Substitutions in a nanobody against DhaM

The starting design was a 118-residue nanobody (VHH) modelled against DhaM, the phosphoryl donor subunit of dihydroxyacetone kinase from Macrococcus armenti. All structures and binding outcomes here are computer predictions, not measurements.

Target sequence: MEILIVSHSEDVAKGTKVLLEQMAKDVVVKTTGGINGEIGTSIDDIIEMFDSVEGEAICFYDIGSSKMNIEMALEMNDYSNIHIAHYPVLEGAFLASVESILGKNTDEIFESLAQNFKEKIK

Starting nanobody: QVKLEESGGGLVQAGGSLRLSCAASGRWDAIFNMGWFRQTPGKERELVAAIEVATGRAHYADSVKGRFTISRDNAKSTVYLQMNSLKPEDTAVYYCAAQTEEYDGFYWGPGTQVTVSS

This is the structural model for those sequences.
Amino acid sequence: MEILIVSHSEDVAKGTKVLLEQMAKDVVVKTTGGINGEIGTSIDDIIEMFDSVEGEAICFYDIGSSKMNIEMALEMNDYSNIHIAHYPVLEGAFLASVESILGKNTDEIFESLAQNFKEKIK
Amino acid sequence: QVKLEESGGGLVQAGGSLRLSCAASGRWDAIFNMGWFRQTPGKERELVAAIEVATGRAHYADSVKGRFTISRDNAKSTVYLQMNSLKPEDTAVYYCAAQTEEYDGFYWGPGTQVTVSS
């Protein structure tokens, strides 16, 4: 199981990764964010990250325009192994990271996310 | 809301070219991304090209890179797909699609048939 973080801020994405790795030893976290040091997201960078995933992944994002770029990237190739989570990026990714290390599958992790958090406003 | 209307489909010989147009009516300023999907019988829709409306940045599936070009004209609220070096395997119904924050999912056009004869 891999945890993916997409943020308009490179620093937010990388900082989230550091926190997840401290809390859930051996979790695989991949991040993308920023465009040439500026705020934004890139569909190409998201696709590159998705192409690197081995097995199943859960993708978290910070704000709505990141969501739209993720959704478009999911349509470029067959990424049926990548699941978008519409939950708070930091707290949600912590829960998913811990449960991933405990060996829970995507369905079980999404059930836990739904029990613990409200979905983001669409 | 957003309504999409495709045009430019038809029959063309292999190696030929077509230009598809997708006119958007309604809130052009609310559209974040637009794309062209295609569907062949017995298969799911696949995205072939996408464009970020604000920047004009384009993205392509590997199967069409170097042959297809997506572009937009903000003044006309229109997205184009220039299809060159067409192959029989490009035969499909082509759908224009748009994303906005107001709607969870895609707005779709009715589709236009492209048929490439060998």

Numbering runs sequentially along each chain, without an antibody scheme. The nanobody sat on a mostly helical surface, with its N33, L47, A50, Q99 and F106 gathered around target M72, and its F32, Q99 and E101 against target M68. CDR2 reached target I43 and D44, while framework F37 and L47 covered target E75.

1. T100L replaced a CDR3 threonine that only grazed target M68. The substitution was predicted to be harmless but no help, so the starting design remained the running best. Leucine also just brushed M68, suggesting that extra hydrophobic bulk found little to use here.

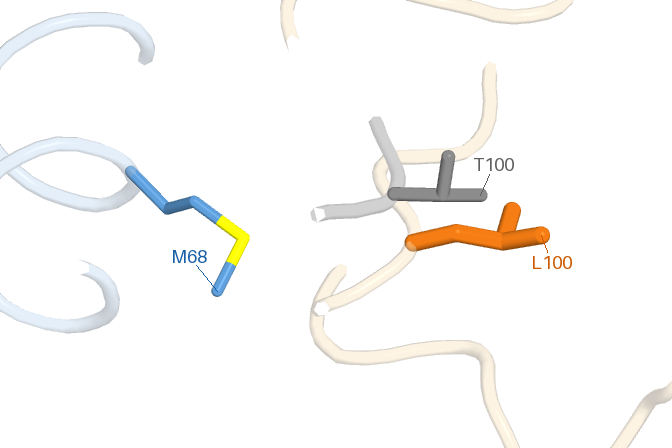
T100L beside target M68, with the old side chain gray, the new one orange and the target blue. In every panel, a dashed line is a polar contact in that particular model; the text counts only contacts that most of the models share.

2. Q99K changed a CDR3 glutamine that lay against target M68 and M72 and hydrogen-bonded to the M68 backbone and to E71. Predicted affinity fell sharply, and the mutant was dropped. It had no reliable modelled pose. Lysine might seem a good partner for E71, but a charged amine was probably a poor replacement for a neutral amide tucked against two methionines.

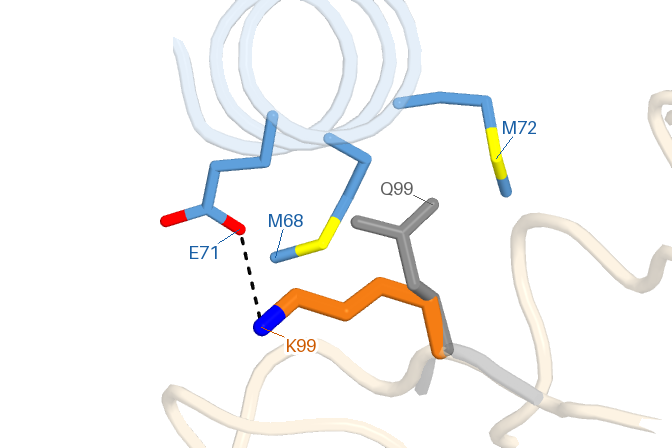
Q99K with target M68, E71 and M72.

3. E52L, in CDR2, removed a glutamate that rested on target I43. This was computed to be strongly unfavorable and was discarded. The nanobody could no longer be placed with confidence. Leucine would ordinarily suit an isoleucine neighbor, so the glutamate's polar end or longer reach may have mattered.

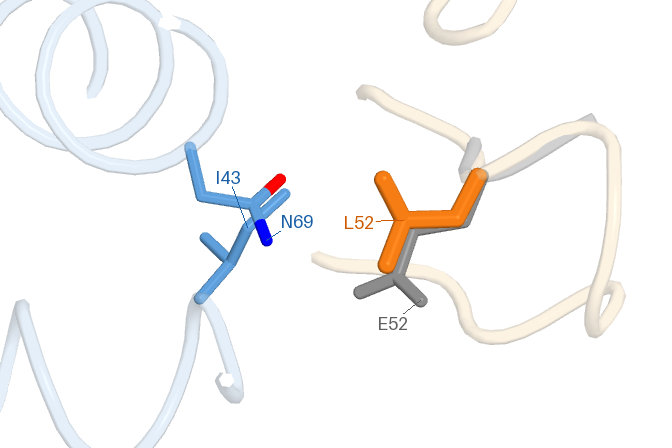
E52L overlaid on the earlier design's pose, with target I43 and N69.

4. M34I altered a CDR1 methionine that made only glancing contact with target M72. The mutant came out ahead in the prediction and became the running best. Isoleucine touched M72 just as lightly, so contacts did not explain the gain. This position usually faces the nanobody's core, where a branched side chain might support the loop differently.

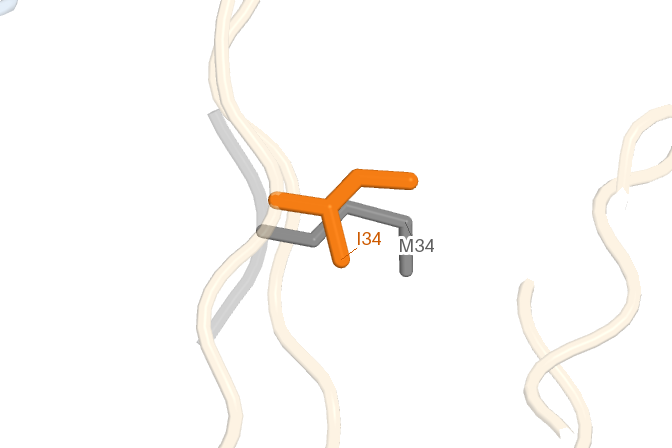
M34I, with no target residue near enough to be drawn.

5. F32I took the aromatic ring from a CDR1 residue lying across target S65, M68 and N69. It ranked far worse in the prediction and was not kept. No dependable pose emerged, perhaps because a short, branched side chain could not span the same patch.

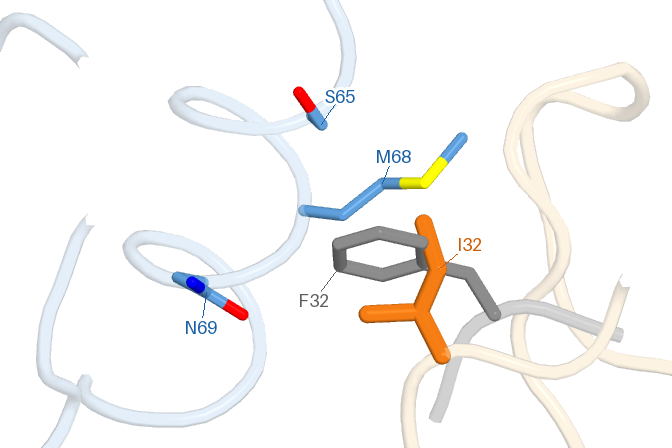
F32I with target S65, M68 and N69.

6. F32L put leucine in place of the same ring over target S65, M68 and N69. Predicted affinity again dropped steeply, and F32 stayed. The pose was uncertain here too. Moving the branch farther from the backbone had not helped, suggesting that hydrophobicity alone was insufficient on this partly polar patch.

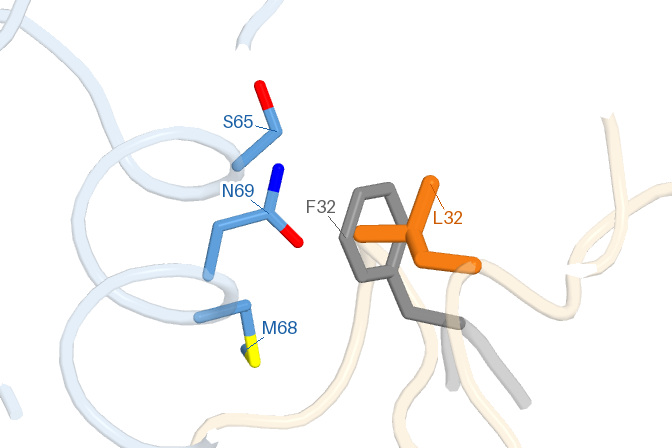
F32L with target S65, M68 and N69.

7. D104A removed a CDR3 aspartate that formed a salt bridge with target K67 but also sat near the like-charged target E71. The change was predicted to be harmful, so D104 was retained. Alanine made no consistent contact with the target. The salt bridge was apparently worth more than any relief from repulsion.

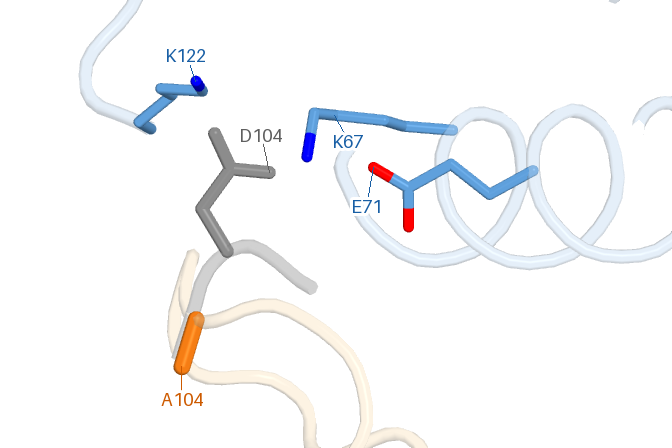
D104A with target K67, E71 and K122.

8. A50P changed an alanine at the base of CDR2 that touched target M72. Predicted affinity rose, and P50 joined I34 in the running best. Proline likewise lay against M72. Its ring adds nonpolar surface and restricts the backbone, and either could have improved the fit against the methionine.

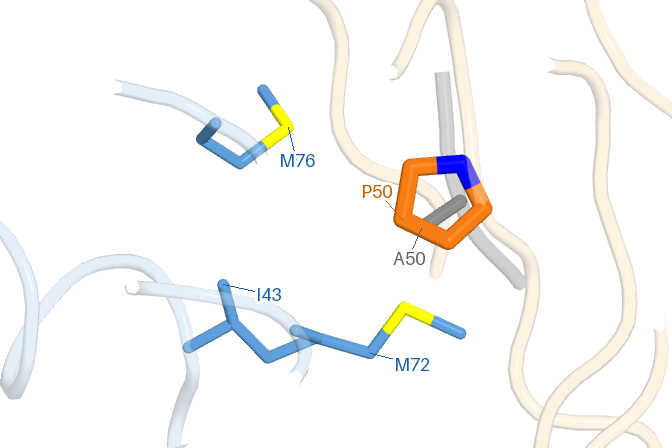
A50P with target I43, M72 and M76.

9. F32Q swapped the ring covering target S65, M68 and N69 for an amide. The mutant came out behind in the prediction and was set aside, though the loss was smaller than with isoleucine or leucine. Glutamine stayed against S65 and M68 and hydrogen-bonded to the S65 backbone and to N69. Those bonds probably made up for part of the lost aromatic packing.

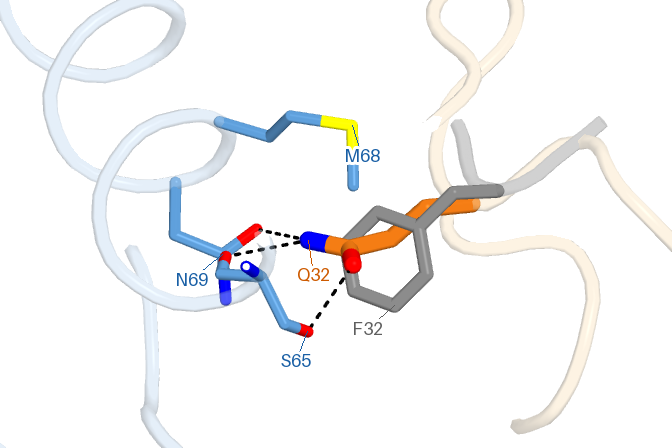
F32Q with target S65, M68 and N69.

10. E101T shortened a CDR3 glutamate that leaned on target M68. It was computed to be highly unfavorable, leaving the running best unchanged. No convincing binding pose was found. Threonine may have lacked the reach to cover M68, or the loop may have depended on the charge.

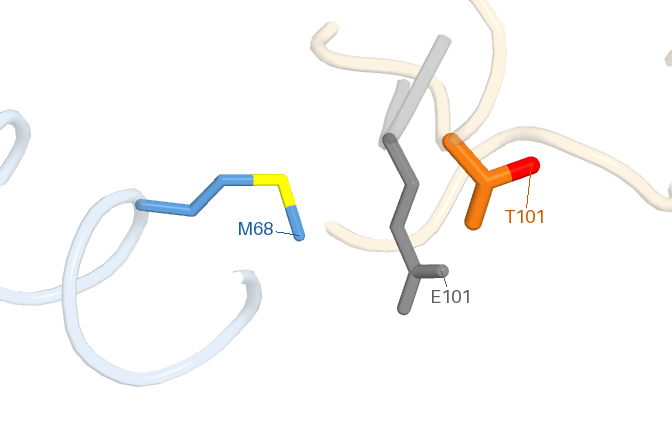
E101T overlaid on the earlier design's pose, with target M68.

11. F32T placed a small hydroxyl-bearing residue where phenylalanine met target S65, M68 and N69. Predicted affinity fell a long way, and the substitution was rejected. The placement of the nanobody became doubtful. Threonine can hydrogen-bond, but was probably too short to do what glutamine had done.

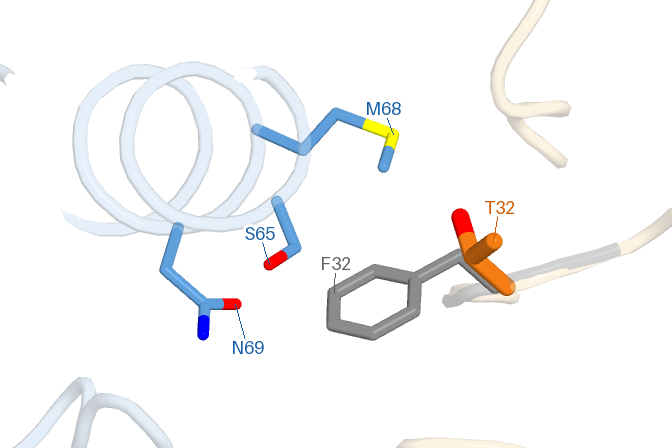
F32T overlaid on the earlier design's pose, with target S65, M68 and N69.

12. E101L and F106V were made together in CDR3, where the glutamate touched target M68 and the phenylalanine touched target M72. The pair ranked much worse in the prediction, and neither was carried forward. There was no trustworthy pose. Packing on both methionines may have suffered, but the loss could not be assigned to either substitution.

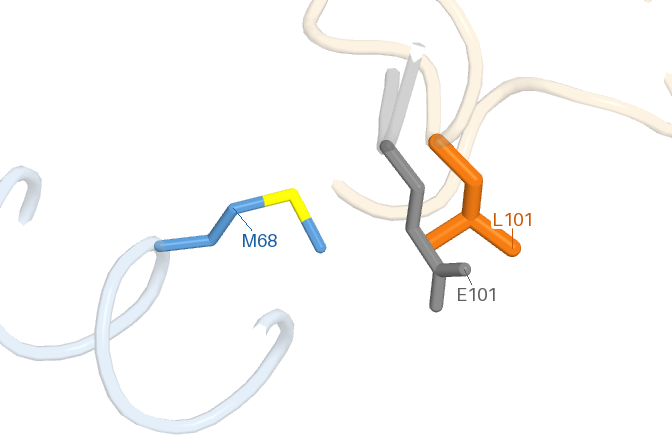
E101L from the double mutant, overlaid on the earlier design's pose, with target M68.

13. E101Y put an aromatic ring in place of the glutamate on target M68. This was predicted to be very harmful, and E101 stayed. Again the complex had no well-defined arrangement. Since smaller and larger replacements had both fared badly, glutamate's charge or slim, flexible shape probably mattered, although its contact with M68 did not show which.

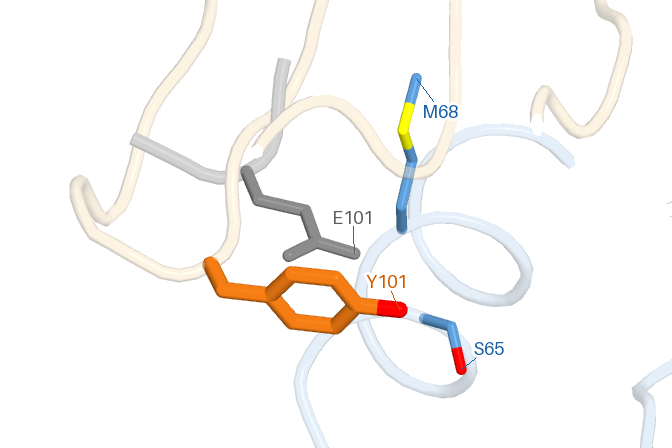
E101Y with target S65 and M68.

14. I34V trimmed the CDR1 isoleucine, which by then had no consistent target contact. The change was computed to be favorable and entered the running best. Valine only skimmed target M72. Elsewhere, nanobody N33 lost its contact with M72, H59 came off target I43, and Q99 lost its hydrogen bond to target E71. These changes did not explain the gain, which may have come from subtle repacking beneath CDR1.

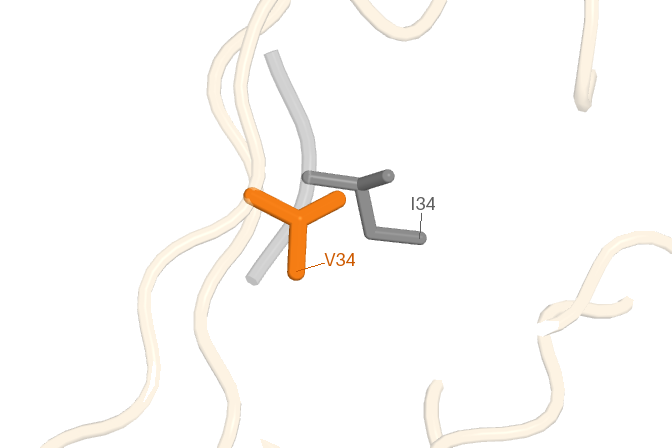
I34V, with no target residue near enough to be drawn.

15. P50A restored the original CDR2 alanine, replacing a proline that now contacted target I43, M72 and M76. Predicted affinity fell, so proline was kept. Alanine reached only M72. Together with mutant 8, this suggested that the ring filled the space among these hydrophobic residues better than a methyl group.

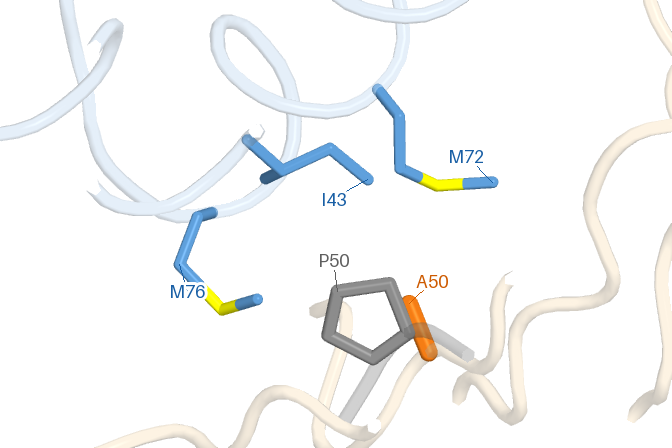
P50A with target I43, M72 and M76.

16. F32Q and T55A were combined, changing the CDR1 ring on target S65, M68 and N69 and a CDR2 threonine with no regular target contact. The mutant ranked better in the prediction and became the running best. Q32 made the same contacts as in mutant 9, while A55 stayed off the target. Nanobody E52 gained packing on target I43 and a hydrogen bond to its backbone, F37 picked up target M72, and H59 lost its packing on target D44. A small shift in seating may have helped. F32Q alone had been unfavorable before V34 was present, and T55A was never tried alone, so neither could take the credit.

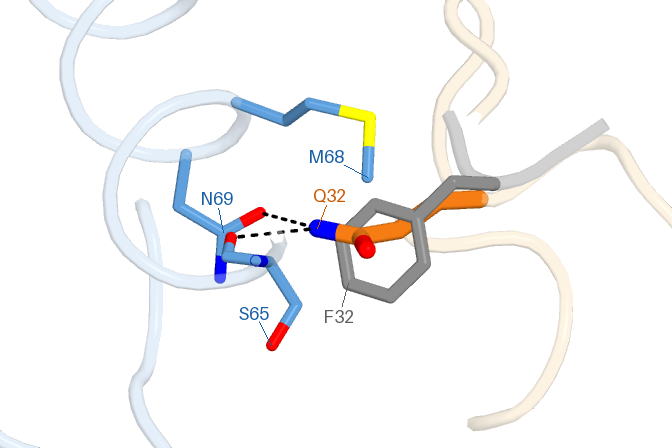
F32Q from the double mutant, with target S65, M68 and N69.

That mutant was the best overall, carrying F32Q, M34V, A50P and T55A relative to the start. Its predicted binding was far better than the starting design's, and its interface was modelled with confidence.

Final nanobody: QVKLEESGGGLVQAGGSLRLSCAASGRWDAIQNVGWFRQTPGKERELVAPIEVAAGRAHYADSVKGRFTISRDNAKSTVYLQMNSLKPEDTAVYYCAAQTEEYDGFYWGPGTQVTVSS

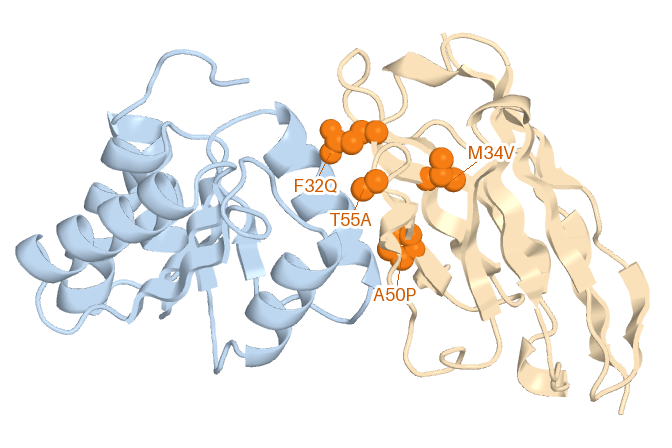
The final complex, with the target pale blue, the nanobody pale orange and side chains that differ from the start as orange spheres.

The predictions favored a binder that covered target M68 and the hydrophobic patch of I43, M72 and M76, with polar partners around the edge. On the nanobody, P50 suited that patch better than alanine, alongside contacts from F37, L47 and F106. Q99 and E101 lay against M68, E52 met I43, and acidic D104 paired with target K67. N33 and H59 hydrogen-bonded to target N69 and D44, respectively, but were never varied. Position 32 needed either an aromatic ring or, in the final background, an amide long enough to bond with target S65 and N69. Behind the interface, valine was preferred at 34.

The choices to avoid, by these predictions, were isoleucine, leucine or threonine at 32, leucine at 52, lysine at 99, threonine or tyrosine at 101, the E101L and F106V pair, and alanine at 104. A hydrophobic neighbor on the target was not, by itself, a good reason to remove a polar side chain from the binder.